# Designing a minibinder against a LytTR-type domain

The target is an HTH LytTR-type domain-containing protein from Bacteroidales.

Target sequence: MRIALNANRIIRVFDSEDLIMVTVDVAKNNTCKVVIAGGREFSVHCSVSKLVERLEPQMGGRFFRITRDTCINIDYVHELSTDGELRLFDRSVNKLLPKLLILSRARILSLVDLLTKE

Starting binder sequence: SDEEFEDEEDEGGGKYGLEELLELFARLARRKLRRIRRRARSPEEYQRRANRLEEAFRSIFQGNPEFYRLFKELLNQ

The two are predicted to dock like this:
Amino acid sequence: MRIALNANRIIRVFDSEDLIMVTVDVAKNNTCKVVIAGGREFSVHCSVSKLVERLEPQMGGRFFRITRDTCINIDYVHELSTDGELRLFDRSVNKLLPKLLILSRARILSLVDLLTKE
Amino acid sequence: SDEEFEDEEDEGGGKYGLEELLELFARLARRKLRRIRRRARSPEEYQRRANRLEEAFRSIFQGNPEFYRLFKELLNQ
């Protein structure tokens, strides 16, 4: 499914399958970083909650909020440890993304339940 | 069960209770296996679906074979 986002007066177009992650951009107020397969990133002046709300219907159940600050596409999950360390893999450029932490025991179990769905 | 240490007393550890998480994962796996047992139309279908479930859990633990071994021990209890 094609997605179009208005990001700082630029319309960014991408397939929903290529969306890896939305996370807070710590360098800028009220700004999300959007990570796209192929090594592309861009910023959107929006809270994580609002951007996730906008994107979630187009993700078909593949979008999972791991923390208040970060939502991921479960299709990119490479490794999840019992310590809550999560690694995503961008297979289009053969790169492992920086480590993420899931601090909630309940969120870890929910992710495992989702990942082990038939 | 150690209810006193739950949310407020995990200051110095930094890690979740590993054995507790593995027990929760084992309970989750048992629940999914019971659902597969109820829905499978033959022993062969049951085994096929159970094997896929096992592979999904193995993938989650792929970087830690000892955790997978402990998980399997808990699951078989």
């Amino acid at each position: 499914m094609r997605i179009a986002l208005n990001a700082n007066r630029i319309i960014r177009v991408f397939d929903s399958e290529d969306l890896i992650m939305v996370t807070v951009d710590v360098a800028k107020n009220n700004t999300c970083k959007v990570v796209i397969a192929g090594g592309r990133e861009f910023s959107v002046h929006c809270s994580v909650s609002k951007l996730v709300e906008r994107l979630e219907p187009q993700m078909g159940g593949r979008f999972f909020r791991i923390t208040r600050d970060t939502c991921i596409n479960i299709d990119y999950v490479h490794e999840l440890s019992t310590d809550g360390e999560l690694r995503l893999f961008d297979r289009s450029v053969n790169k492992l993304l920086p480590k993420l932490l899931i601090l909630s025991r309940a969120r870890i179990l929910s992710l495992v339940d989702l990942l082990t769905k038939e | 069960s150690d209810e006193e240490f739950e949310d407020e007393e995990d200051e110095g550890g930094g890690k979740y209770g590993l054995e507790e998480l593995l027990e929760l994962f084992a309970r989750l796996a048992r629940r999914k296996l019971r659902r597969i047992r109820r829905r499978a139309r033959s022993p062969e279908e049951y085994q096929r679906r159970a094997n896929r479930l096992e592979e999904a859990f193995r993938s989650i633990f792929q970087g830690n074979p000892e955790f997978y071994r402990l998980f399997k021990e808990l699951l078989n209890q």

Every structure and effect described here was computed, and none was measured.

## The hydrophobic face around the target's V112 and the neighboring strand

The first variant, I60V, left predicted binding essentially unchanged. In the binder's second helix, I60 had rested against the target's V112 and L115, while the shorter valine reached only L115. Losing a methyl group here seemed tolerable, and the starting design remained the parent sequence.

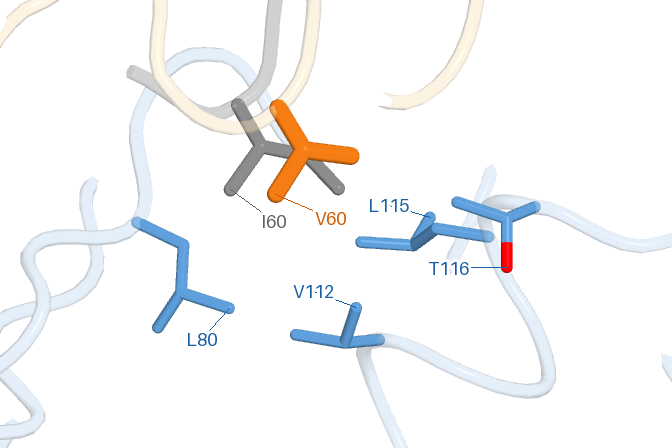
I60V near the target's L80, V112, L115 and T116, with the old side chain gray, the new one orange and target residues blue. These views use one predicted model apiece and draw its polar contacts as dashes; some don't hold up in repeat predictions, and the text doesn't count them.

With L18V/F25M/Q62R, predicted affinity increased, and this variant became the parent sequence. In the first helix, V18 kept leucine's contact with the target's T82, while M25 only grazed I108, L109 and V112, against which phenylalanine had packed. In the loop after the second helix, R62 retained glutamine's hydrogen bond to the backbone of the target's H78 and also lay against that residue. This added contact was a plausible benefit, but the mutations came together, so none could take the credit alone.

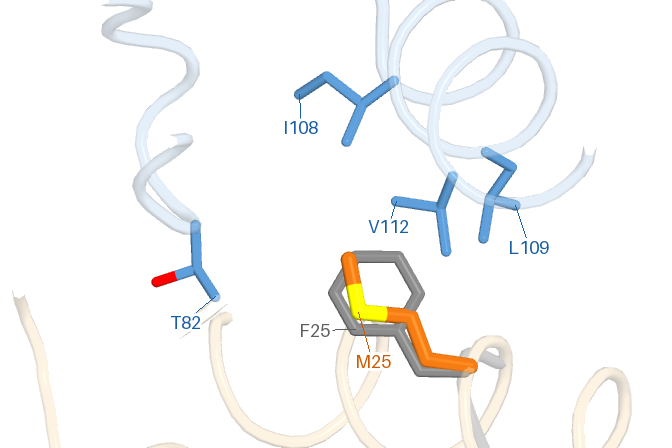
F25M beside the target's T82, I108, L109 and V112.

L28Q was predicted to bind worse and was dropped. The first-helix leucine had contacted the target's V112 and D113. Glutamine formed hydrogen bonds to the backbone of L109 and D113 but let go of V112, and a backbone hydrogen bond between binder I60 and target L80 disappeared. New polar contacts from binder D2 to the target's S49 and R65 did not compensate. An amide was probably a poor exchange for a nonpolar side chain next to V112.

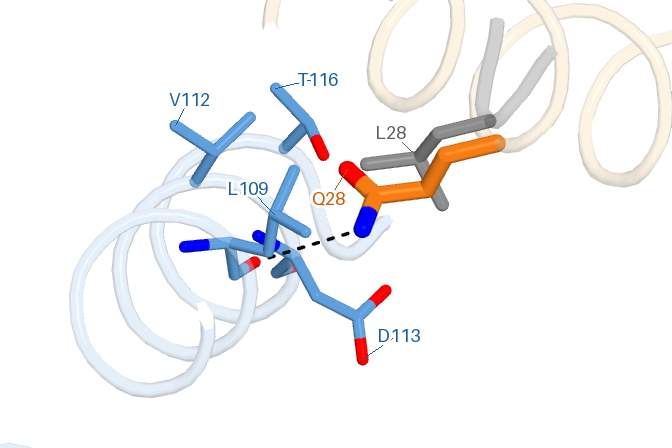
L28Q among the target's L109, V112, D113 and T116.

Predicted binding was greatly reduced by G14Y/I60Y/R62L, so the parent sequence stayed. Binder position 14 made no lasting contact as either glycine or tyrosine. Y60 still touched the target's L115 but lost V112 and L80, including the backbone hydrogen bond, and L62 gave up the hold on H78. Tyrosine may have been too bulky at 60, and leucine has no side-chain hydrogen-bond donor, but the effects could not be separated.

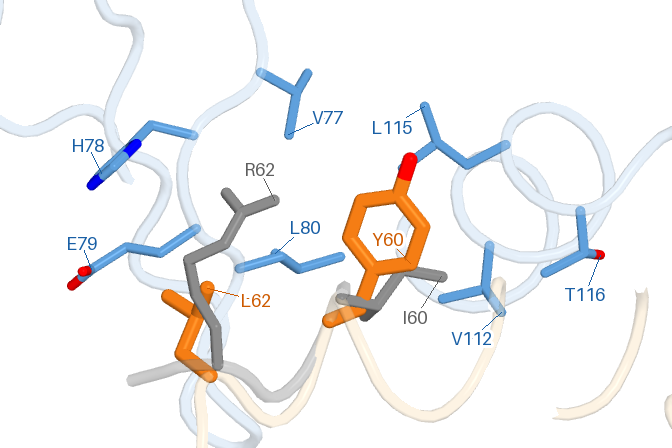
I60Y and R62L near the target's V77 to L80, V112, L115 and T116.

## The end of the target's helix, at D113 and T116

The L53F variant was predicted to bind far worse and was set aside. In the second helix, phenylalanine pressed against the target's T116, which leucine had only brushed. However, binder I60 lost its backbone hydrogen bond to target L80, and binder R62 no longer lay against H78. The larger ring may have disturbed the fit along the target's strand, a reminder that a closer local contact can have costs elsewhere.

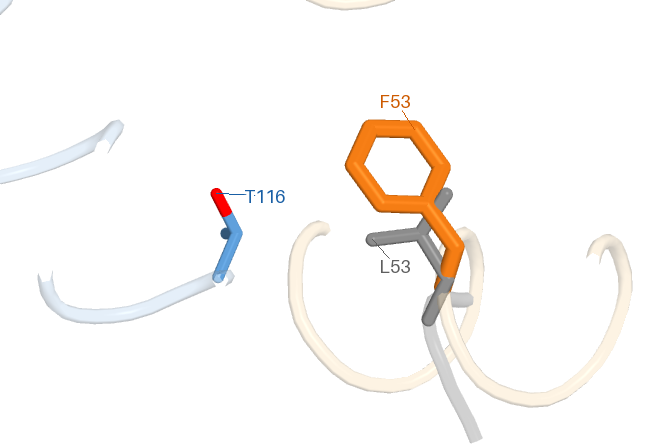
L53F next to the target's T116.

Predicted affinity also fell sharply with K32H, which was discarded. From the first helix, lysine had formed a salt bridge with the target's D113 and hydrogen bonds to the D113 backbone and to T116. With histidine, the complex could not be modelled reliably, so there were no new contacts to interpret. Being shorter and mostly uncharged at neutral pH, histidine probably could not replace that network.

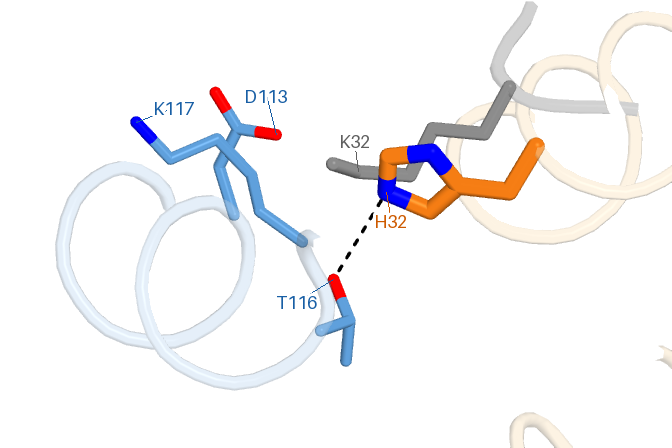
K32H with the target's D113, T116 and K117.

## Around the target's S81 and T82

L21V/L28M/F67W made little difference to predicted binding and was not carried forward. In the first helix, V21 kept the target's T82 and R105 but lost I108 and L109, whereas M28 held V112 and D113 and added L109. In the third helix, W67 touched T82 more lightly than phenylalanine had. Gains and losses may have cancelled. Unlike glutamine, methionine preserved the contact from position 28 to V112, consistent with a preference for nonpolar residues there.

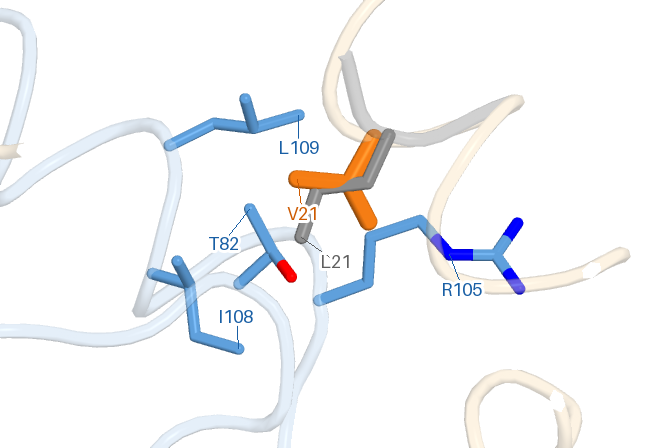
L21V facing the target's T82, R105, I108 and L109.

N64Q was predicted to bind better and became the new parent sequence. Asparagine, in the loop before the third helix, had made no persistent contact. Glutamine reached the target's S81, and nearby binder R62 gained a contact with E79. The extra methylene probably brought the amide within reach of this polar stretch.

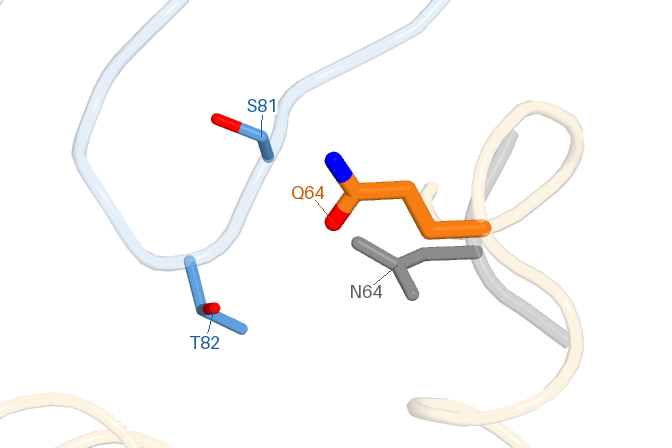
N64Q beside the target's S81 and T82.

## Loops and exposed side chains at the rim

Predicted binding was unchanged by E11G, and the parent sequence kept its glutamate. Neither residue engaged the target from this point in the binder's long N-terminal loop, which probably explained why removing the side chain mattered so little.

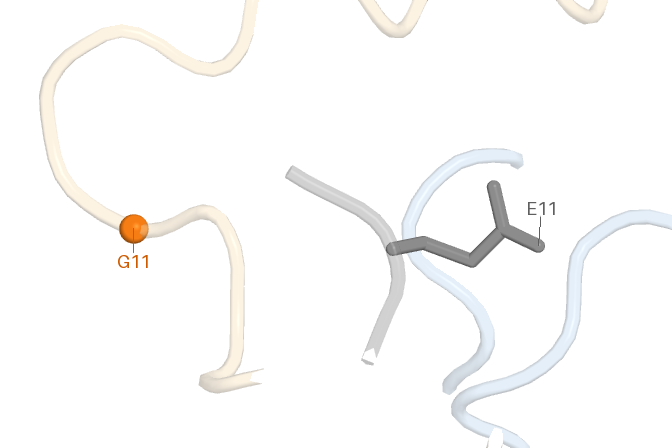
E11G, with the old binder overlaid on the new pose and no target residue close enough to draw.

R62Y caused a large decrease in predicted affinity and was not kept. Arginine had hydrogen-bonded to the backbone of the target's H78 and lain along H78 and E79, but tyrosine found no stable partner. The backbone bond between binder I60 and target L80 vanished too, and renewed contacts from binder D2 did not make up for it. This single mutation suggested that position 62 needed a long, flexible hydrogen-bond donor, with arginine's charge perhaps also suiting the acidic E79.

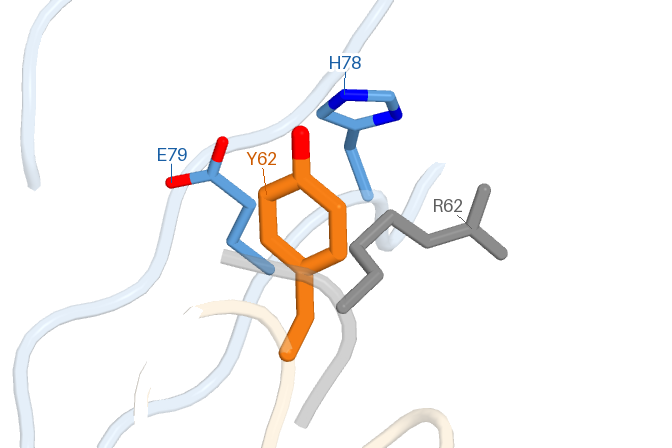
R62Y near the target's H78 and E79.

With E20Y, predicted binding stayed about the same, so the parent sequence was retained. The first-helix glutamate had formed a salt bridge with the target's R105, and tyrosine packed against that arginine instead. Aromatic rings often pair well with arginine, so one interaction may simply have substituted for the other.

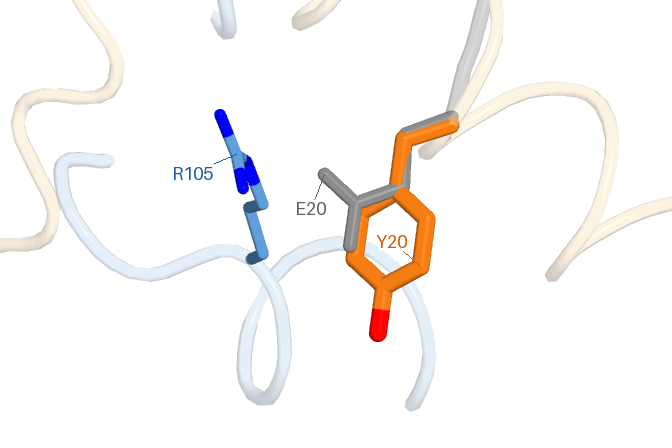
E20Y alongside the target's R105.

The variant L22V/L53M/R62V was predicted to bind much worse and was dropped. Binder position 22 skimmed the target's T82 before and after, while M53 lost leucine's light contact with T116. V62 left H78 and only brushed E79. Binder I60 also lost its L80 backbone bond and its L115 contact, and binder Q64 left S81. The pattern resembled that of R62Y, though the other mutations may have contributed.

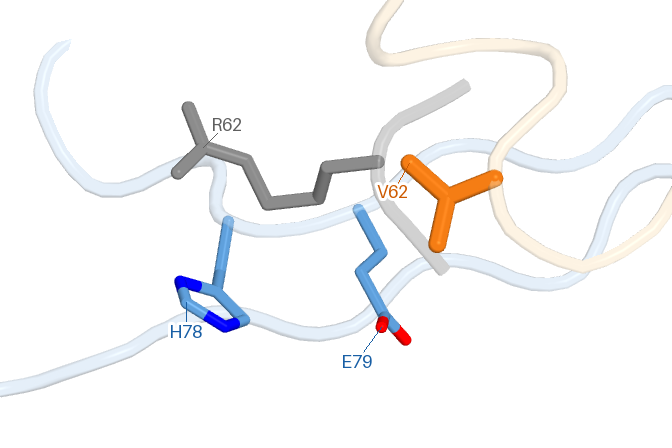
R62V beside the target's H78 and E79.

E8Y/E11L/R62T likewise reduced predicted binding greatly and was not adopted. In the N-terminal loop, Y8 just reached the target's L103 where glutamate had been free, and position 11 stayed unengaged. T62 lost H78 and scarcely met E79. New salt bridges, from binder D2 to target R65 and binder R52 to target E118, did not rescue the variant. Threonine can donate a hydrogen bond but was probably too short, although its effect was not isolated.

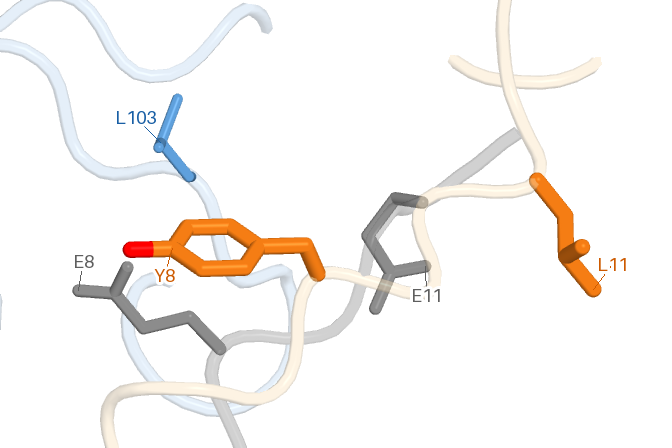
E11L and E8Y near the target's L103, with the old binder overlaid on the new pose.

## Ring side chains near the target's T82, S104 and R68

Predicted affinity decreased with F67Y, leaving the parent sequence in place. Both rings sat against the target's T82, so the local contact did not explain the result. Elsewhere, binder I60 lost its backbone bond to target L80 and binder R62 lost E79. The added hydroxyl may have unsettled the adjoining binder loop.

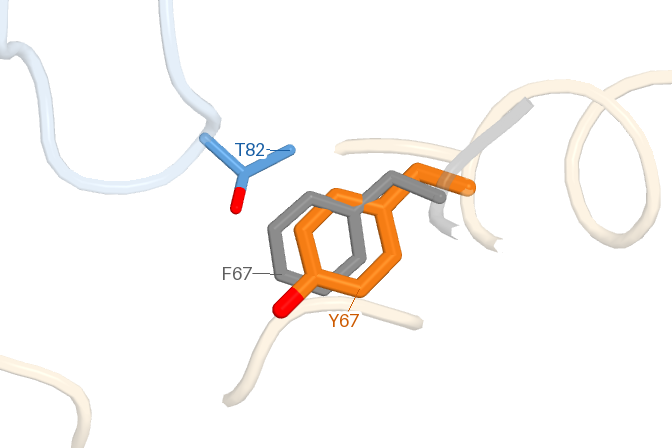
F67Y next to the target's T82.

E8P improved predicted binding and was taken into the parent sequence. Where glutamate had made no lasting contact, proline nestled against the target's S104 and R107, and binder Y16 and L24 gained contacts with R105. Proline restricts backbone motion, so it may have helped order the N-terminal loop as well as adding a small nonpolar surface.

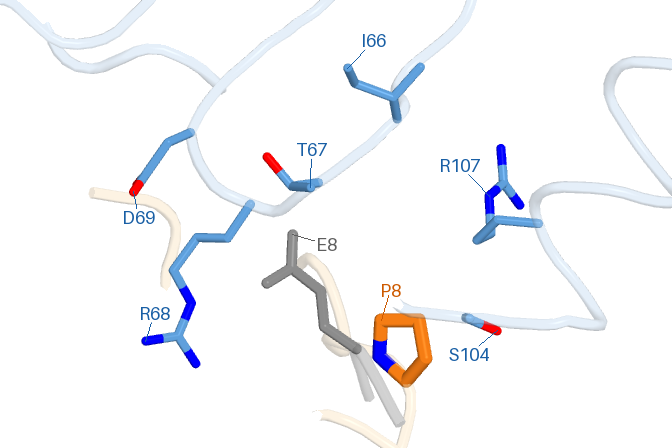
E8P among the target's I66 to D69, S104 and R107.

The F5A variant was predicted to bind worse and was not retained. Phenylalanine in the N-terminal loop had lain against the target's R65, T67 and R68, and alanine held none of them. The binder shifted, gaining some contacts while its M25 left the target's L109 and V112 and its L53 left T116. The ring probably anchored the loop and helped position the whole binder.

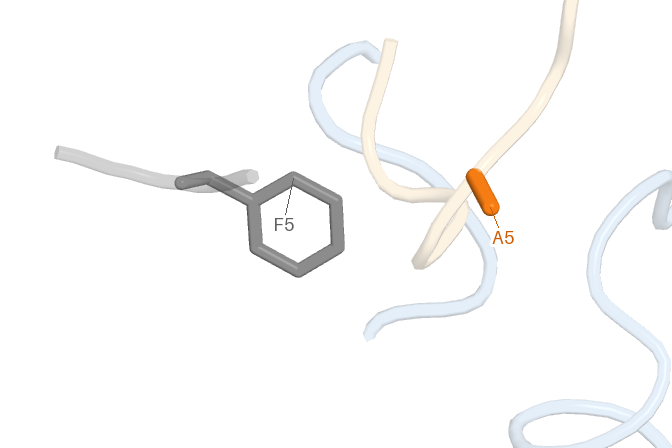
F5A, with the old binder overlaid on the new pose and no target residue near enough to show.

## What the predictions favor

The best design carried E8P/L18V/F25M/Q62R/N64Q. It was predicted to bind far better than the starting design, with a confidently modelled interface.

Final binder sequence: SDEEFEDPEDEGGGKYGVEELLELMARLARRKLRRIRRRARSPEEYQRRANRLEEAFRSIFRGQPEFYRLFKELLNQ

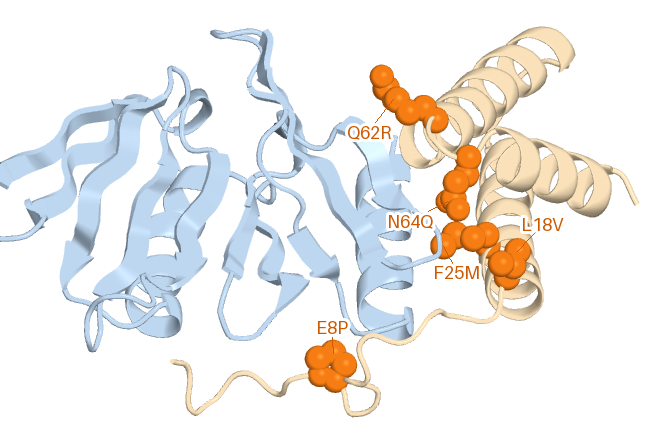
The final complex, with the target pale blue, the binder pale orange and side chains that differ from the start as orange spheres.

The predictions favored a nonpolar binder face over the target's L109, V112 and L115, supplied by L24, M25, L28, F57, I60 and F61. Beside it, lysine at binder position 32 engaged the target's D113 and T116. Along the target's H78 to T82, the favored arrangement was arginine at binder position 62, glutamine at 64 and a backbone hydrogen bond from I60 to L80, a bond missing from many of the variants predicted to bind worse. In the N-terminal loop, phenylalanine was preferred at 5 and proline at 8, while Y16 contacted the target around I102 to R105.

Binder positions 11 and 20 tolerated the single mutations tried, and 60 accepted valine. The predictions argued against glutamine at 28, histidine at 32, phenylalanine at 53, tyrosine at 67 and removing the ring at 5. Above all, they favored keeping R62, since every variant that replaced it was predicted to bind far worse.